The target is the cell division protein ZapE from Gammaproteobacteria.

Target sequence: MTINHRRLPVRKKADNVIWMDFAVLFDGPRATSDYIELAEQYAVIIVSDLPVLNEESENPARRFLNFVDELYDQKVQLILSTDVALEKVYQGNTLKFEFVRVRSRLNEMQTPAYLAA

Starting antibody, numbered sequentially along each chain: VH: QVQLVQSGGEVKKPGASVKVSCKASGYTITNYDTSWVRQAPGQGLEWMGWILGKVNMIKYAQKVQGRVSMTIDTHTSTANMELRSLRSDDTAVYYCAKNGFNFFRASEEGGIDVWGQGTTVTVSS VL: DVVMTQSPLSLPVTLGQPASISCRSSQSLDHPDYITDLSWFQQRPGQSPRRLIYKISNRDSGVPDRFSGSGSGTDFTLKISRVEAEDVGVYYCMQDGPDTDTFGGGTKVEIK

Predicted structure:
Amino acid sequence: MTINHRRLPVRKKADNVIWMDFAVLFDGPRATSDYIELAEQYAVIIVSDLPVLNEESENPARRFLNFVDELYDQKVQLILSTDVALEKVYQGNTLKFEFVRVRSRLNEMQTPAYLAA
Amino acid sequence: QVQLVQSGGEVKKPGASVKVSCKASGYTITNYDTSWVRQAPGQGLEWMGWILGKVNMIKYAQKVQGRVSMTIDTHTSTANMELRSLRSDDTAVYYCAKNGFNFFRASEEGGIDVWGQGTTVTVSS
Amino acid sequence: DVVMTQSPLSLPVTLGQPASISCRSSQSLDHPDYITDLSWFQQRPGQSPRRLIYKISNRDSGVPDRFSGSGSGTDFTLKISRVEAEDVGVYYCMQDGPDTDTFGGGTKVEIK
């Protein structure tokens, strides 16, 4: 699909659900406006292959933080696929405090109160 | 080994409903799409929809939209398809099939890779 | 909405001779916005379909090397280099993309 005149390879989509790989969303240059538009169009977003993020991936990590913040603000359900516990996803130094907040938001996003909104 | 075993054939009257079950073994059913495909006598294959049980993500073919429901029972590793308001042109063999695409491995690809044995549904007055 | 058109509908072939089946899509499967796949299936009389080829040209496990797939864009081909008696059946192409899957109409291969 195309978001803000940029291509966004989609793995699967249905009604209000879309599924994409982590690399598609975060490895390349993406603006926060792209994430805003996704959050406006879909009630559930699935992201697969979430890697361990470290100092060599700070730009993807920053984009992921922005994405989670936008989904949280708009009450969009986020479903992640990863090989590691959420506590171990970020192994860098620059964003460690931001990732504390994001892990808290990701945990809240799994609660019945959040999912009911 | 991956295997899909379907429920037995059924004869129905127009206006009735039918439920076809499909038990998966040799893999975790929720990690892959389950597809439903039917084949009317002497005709080709017609895709009816798919379901990814992990997130209850479902797509139905337009021709059957509104009359079909697809579910996954993770406890029994069983996919179910219900078709309501049956018509004579719903007479077909109904197949469940596993998609080769794995929810957790973006590099694993391929459409339908394994099929069930088929379930004959006959709709006659 | 992708329509898959197969030709021919019926293909009588002499044993040991090659066979070629065409599949054409109504829109390009090389679409940069979608992850798409093209597969070929064989359905022998009275049996469920069996996958032969995935991702245009990859043979599935256990498929003899006389089967090969090729193509790009909108035009795809399944070839059988030397038809054997066990190859009798109907062959289908299928595209799968992000939302819907569609089959071609089928090509019946018969020994003449």

All structures and effects described here are model predictions, and none has been tested in the laboratory.

The starting antibody is the current lead, and it has no reliable pose from which to read contacts. Is a mutant changing heavy-chain arginine 105 to proline, in CDR-H3, predicted to bind more strongly or more weakly? Neither: it is about on par. Its placement is just as uncertain, and the replacement is dropped.

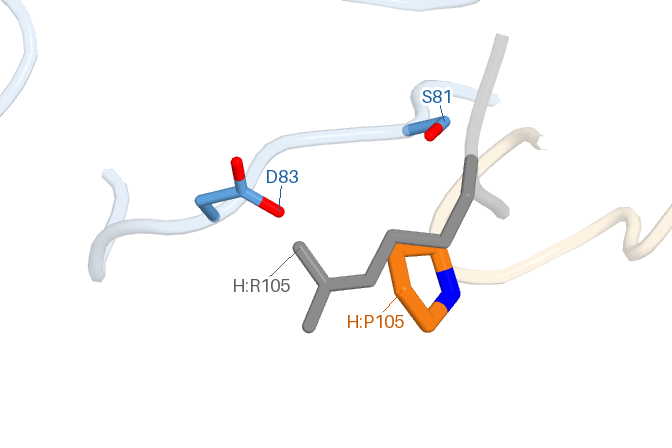
Heavy-chain arginine 105 to proline near target Ser81 and Asp83, with the old binder laid onto the new pose, the old side chain gray, the new one orange and target residues blue. Each close-up shows one of several predicted models, with close polar atoms joined by dashes; some don't hold up in repeat predictions, and the text doesn't count them.

Heavy-chain Phe103, in the same loop, also has no dependable contacts. Does predicted binding improve on changing phenylalanine 103 to histidine? No, it worsens. Without a settled pose, contacts cannot explain why, and Phe103 stays.

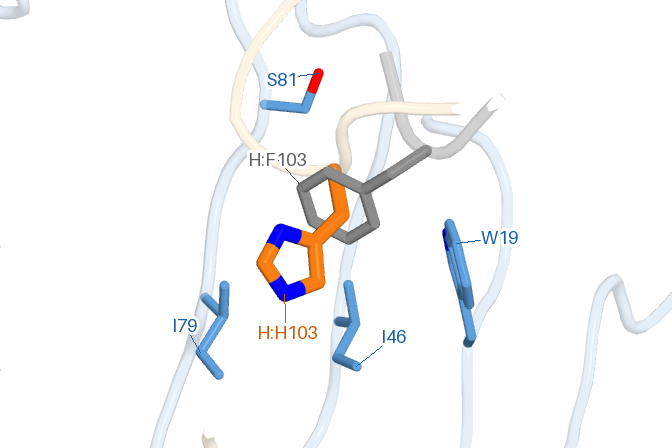
Heavy-chain phenylalanine 103 to histidine, with target Trp19, Ile46, Ile79 and Ser81.

What is the predicted consequence of changing heavy-chain phenylalanine 103 to methionine instead? Binding is essentially unaltered, so the current lead stands. The pose remains uncertain, but the position may tolerate a nonpolar side chain better than a polar one.

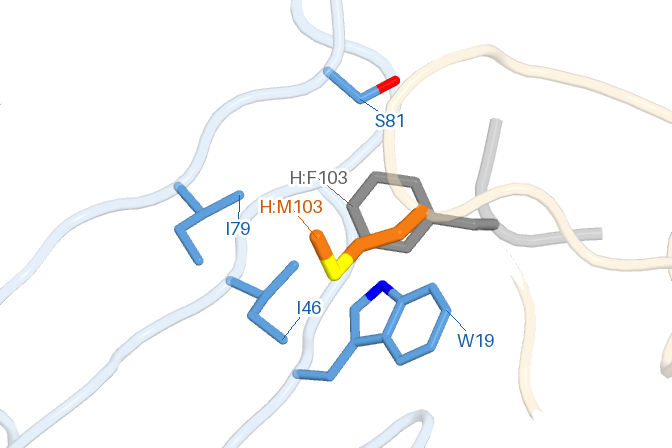
Heavy-chain phenylalanine 103 to methionine, with target Trp19, Ile46, Ile79 and Ser81.

In CDR-L3, light-chain Gly97 and Pro98 have no established partners. Is a mutant changing glycine 97 to aspartate and proline 98 to glutamate a stronger or weaker predicted binder? Stronger, and it becomes the current lead, now with a credible pose. Asp97 makes no lasting contact, while Glu98 lies against target Val10 and Lys13 and hydrogen-bonds to the backbones of Met1 and Lys13. The backbone amide hydrogen that proline lacks may help, as may acidic groups near this basic stretch, though neither replacement is tested alone.

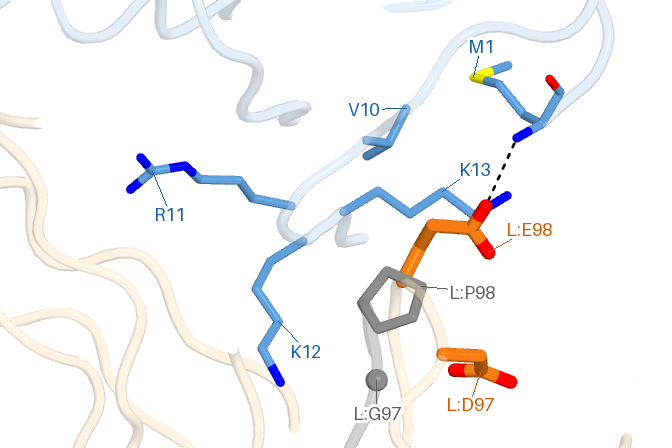
Light-chain proline 98 to glutamate and glycine 97 to aspartate, with target Met1, Val10 and Lys13.

Heavy-chain Phe103 now rests on target Trp19, Ile46 and Ser81, with backbone hydrogen bonds to Ser48 and Ser81. In this setting, does changing phenylalanine 103 to histidine improve predicted binding? No, it is far worse, and the pose becomes unreliable. The smaller, more polar ring probably suits this largely hydrophobic patch poorly. Phe103 is retained.

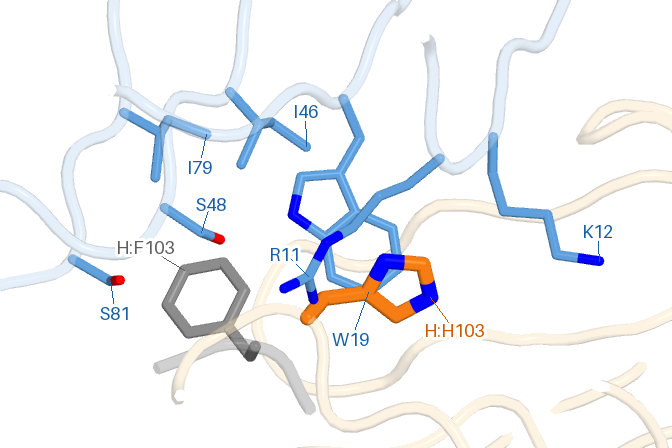
Heavy-chain phenylalanine 103 to histidine, laid onto the earlier design's pose, with target Trp19, Ile46, Ser48 and Ser81.

Light-chain Asp99 leans on target Lys13. What does changing aspartate 99 to glutamate do to predicted binding? It enhances it, and the replacement is kept. Glu99 still meets Lys13 but approaches the like-charged target Asp15. Light-chain Glu98 loses its Met1 bond and Lys13 packing, and light-chain Asp101 loses a salt bridge to target Lys12. These contacts do not account for the gain.

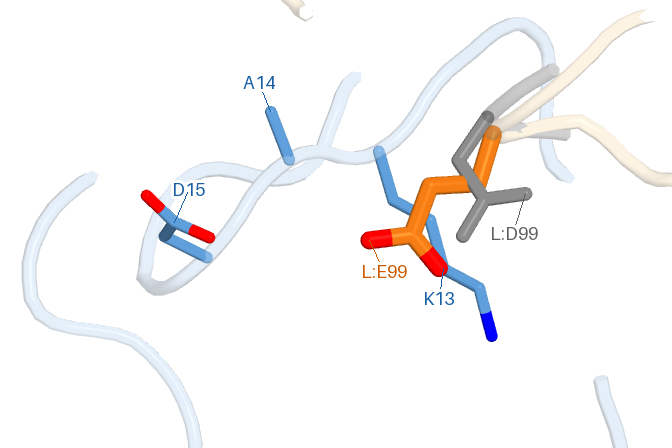
Light-chain aspartate 99 to glutamate, with target Lys13, Ala14 and Asp15.

Heavy-chain Phe101 contacts target Arg11 and Trp19, while light-chain Pro32, in CDR-L1, has no steady partner. Is predicted binding stronger or weaker on changing phenylalanine 101 to methionine and proline 32 to glutamine? Stronger, and both are carried forward. Met101 adds target Lys12 to the earlier contacts, perhaps through its flexibility, and Gln32 grazes Arg7. Light-chain Glu98 packs against Lys12 and Lys13, and the salt bridge to Lys12 passes from light-chain Asp96 to Asp101. Target Asp15 loses both its bridge with heavy-chain Lys59 and its unfavorable closeness to light-chain Glu99. Either replacement could be responsible.

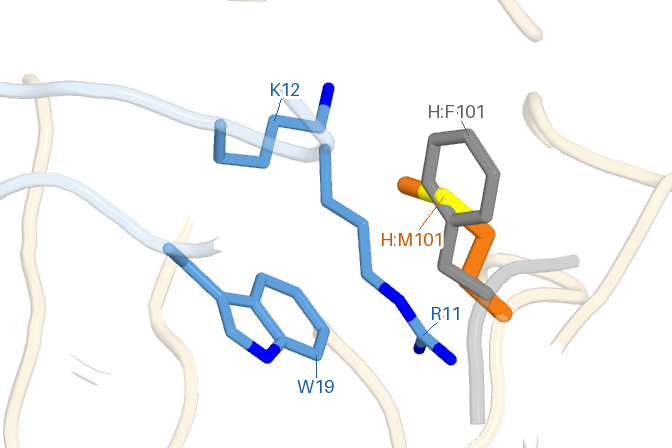
Heavy-chain phenylalanine 101 to methionine, with target Arg11, Lys12 and Trp19.

Light-chain His31 brushes target Arg7, and light-chain Tyr34 covers Pro9 and Val10. Is binding predicted to improve on changing histidine 31 to valine and tyrosine 34 to valine? No, it stays about the same, and neither is adopted. Val31 still skims Arg7 and Val34 only just reaches Pro9, suggesting that the tyrosine's packing contributes little here.

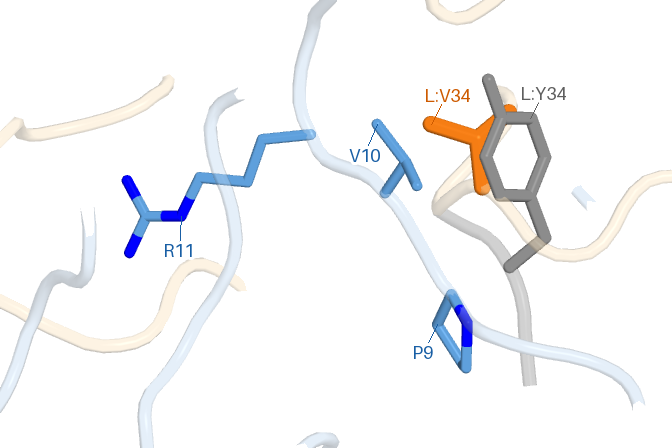
Light-chain tyrosine 34 to valine, with target Pro9, Val10 and Arg11.

Light-chain Asp33 sits against target Pro9. What follows for predicted binding from changing aspartate 33 to glutamate? It is largely unaltered, and Asp33 remains. Glu33 holds no steady contact, so the touch on Pro9 seems dispensable.

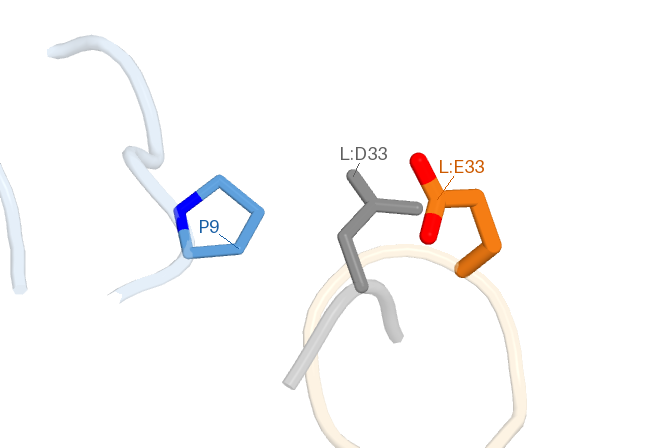
Light-chain aspartate 33 to glutamate, with target Pro9.

On the heavy chain, Asp33 grazes target Lys12 and Trp19, Lys59 rests on Ala14, and Met101 contacts Arg11, Lys12 and Trp19. Is a mutant changing aspartate 33 to serine, lysine 59 to histidine and methionine 101 to tyrosine a stronger or weaker predicted binder? Much weaker, and it is discarded. Ser33 grazes only Lys12, His59 keeps Ala14, and Tyr101 loses Lys12. Light-chain Asp96 regains its Lys12 salt bridge, but light-chain Glu98 leaves Lys12 and heavy-chain Met57 leaves Trp19. Poorer packing and the loss of an acid near Lys12 may both contribute.

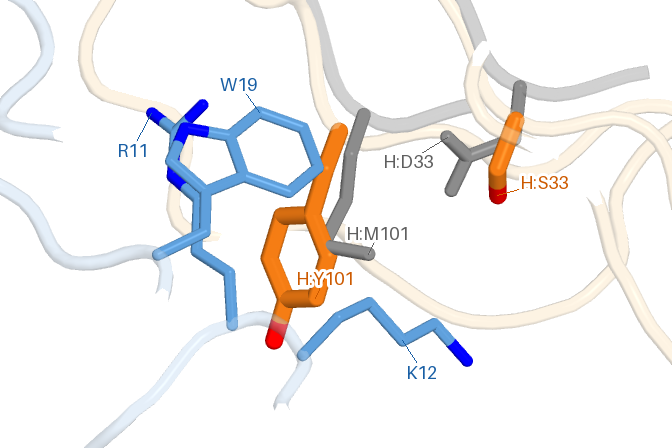
Heavy-chain methionine 101 to tyrosine and aspartate 33 to serine, with target Arg11, Lys12 and Trp19.

Heavy-chain Lys59 still touches target Ala14, and heavy-chain Arg105 forms a backbone hydrogen bond with Arg11. Does changing lysine 59 to alanine and arginine 105 to lysine improve predicted binding? No, it worsens, so the current lead stands. Lys105 preserves the bond, while Ala59 scarcely reaches Ala14. The shorter side chain may cost packing, although the loss of arginine could also matter.

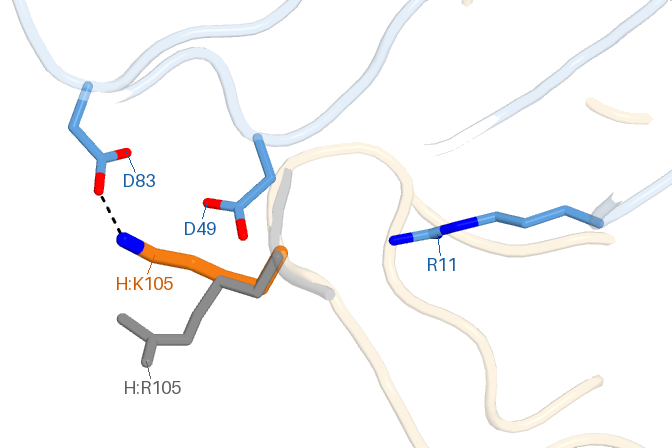
Heavy-chain arginine 105 to lysine, with target Arg11, Asp49 and Asp83.

Heavy-chain Phe103 occupies the target's Trp19, Ile46 and Ser81 patch, bonding to Ser48 and Ser81, and Phe104 also lies on Ser81. What is the predicted effect of changing phenylalanine 103 to tryptophan and phenylalanine 104 to arginine? Binding is enhanced, and both are kept. Trp103 extends to Ile79 and keeps the Ser48 bond, while Arg104 takes over the backbone bond to Ser81. Elsewhere on the heavy chain, Asp33 gains a salt bridge to target Lys12, Val55 trades Ile46 for Val44, and Leu52 and Met57 leave Trp19. The larger ring plausibly fills the hydrophobic patch better, though its contribution is not isolated.

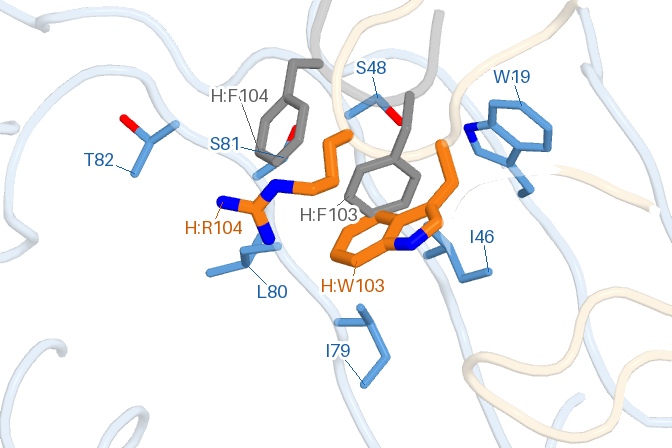
Heavy-chain phenylalanine 103 to tryptophan and phenylalanine 104 to arginine, with target Trp19, Ile46, Ser48, Ile79 and Ser81.

Light-chain Tyr34 now lies on target Pro9 and Arg11 and hydrogen-bonds to Asp21, while light-chain Asp101 skims Lys12. Is predicted binding stronger or weaker on changing tyrosine 34 to arginine and aspartate 101 to asparagine? Weaker, and neither is kept. Arg34 only brushes Val10, Asn101 has no steady partner, and light-chain Glu98 loses packing on Lys12 and Lys13, although heavy-chain Trp103 and Arg104 gain some on Leu80 and Ser81. Since position 34 earlier tolerated valine, a positive charge near target Arg11 may be more troublesome than losing the ring, though Asn101 could share the blame.

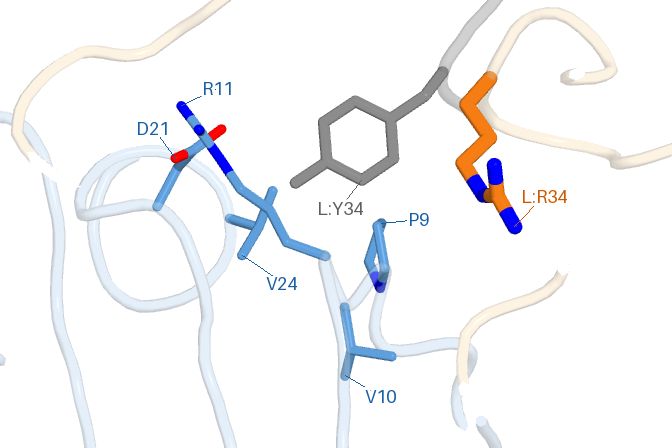
Light-chain tyrosine 34 to arginine, with target Pro9, Val10, Arg11 and Asp21.

Heavy-chain Ala106 makes a backbone hydrogen bond with target Asp49, heavy-chain Glu108 has no steady partner, and light-chain Asp101 grazes Lys12. Does predicted binding improve on changing alanine 106 to proline, glutamate 108 to aspartate and aspartate 101 to arginine? Yes, and all three are kept. Pro106 gives up the bond but nestles against target Arg11, Trp19 and Ser48, while Asp108 makes no lasting contact. Heavy-chain Trp50 and Met57 gain Ala14, and heavy-chain Met101 gains packing on Arg11. Target Lys12 loses its bridge with heavy-chain Asp33 and its packing with Met101 and light-chain Glu98, and it now faces the like-charged Arg101. Proline's packing and rigidity may outweigh these costs, but the replacements are not separated.

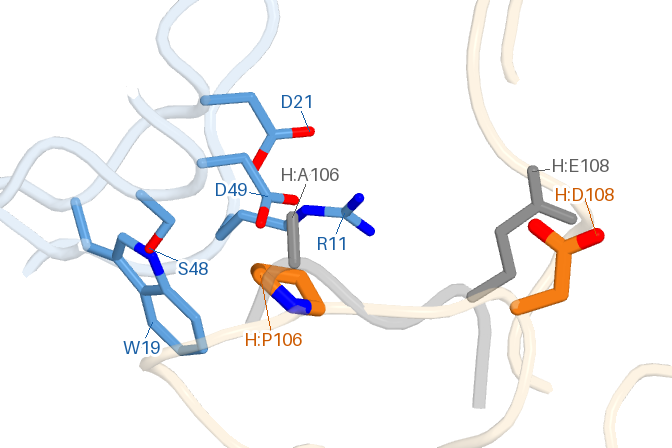
Heavy-chain alanine 106 to proline and glutamate 108 to aspartate, with target Arg11, Trp19, Ser48 and Asp49.

This mutant is the best overall, with a confidently modelled interface and far better predicted binding than the start.

Final sequence: VH: QVQLVQSGGEVKKPGASVKVSCKASGYTITNYDTSWVRQAPGQGLEWMGWILGKVNMIKYAQKVQGRVSMTIDTHTSTANMELRSLRSDDTAVYYCAKNGMNWRRPSDEGGIDVWGQGTTVTVSS VL: DVVMTQSPLSLPVTLGQPASISCRSSQSLDHQDYITDLSWFQQRPGQSPRRLIYKISNRDSGVPDRFSGSGSGTDFTLKISRVEAEDVGVYYCMQDDEETRTFGGGTKVEIK

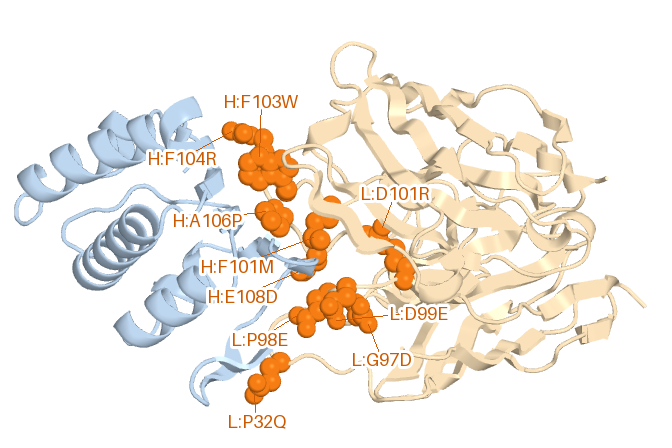
The whole final complex, with the target pale blue, the binder pale orange and side chains that differ from the start as orange spheres.

The predictions favor a large hydrophobic ring at heavy-chain 103, covering target Trp19, Ile46 and Ile79. Around it, heavy-chain Met101 and Pro106 provide nonpolar packing on Arg11 and Trp19, Arg104 bonds to Ser81, and Arg105 pairs with Asp83. In CDR-H2, nonpolar Trp50, Val55 and Met57 extend the interface over target Ala14, Val17, Ile18 and Val44.

The target's basic stretch from Arg7 to Lys13 is mostly met by light-chain acids: Asp33 pairs with Arg7, Asp96 and Asp97 engage Lys12, and Glu98 and Glu99 lie along Lys13. Light-chain Arg101 shows that a nearby positive charge can be tolerated. The clearest thing to avoid is histidine at heavy-chain 103. Arginine at light-chain 34, tyrosine at heavy-chain 101 and replacing heavy-chain Lys59 also look unfavorable, though each is seen only alongside other replacements.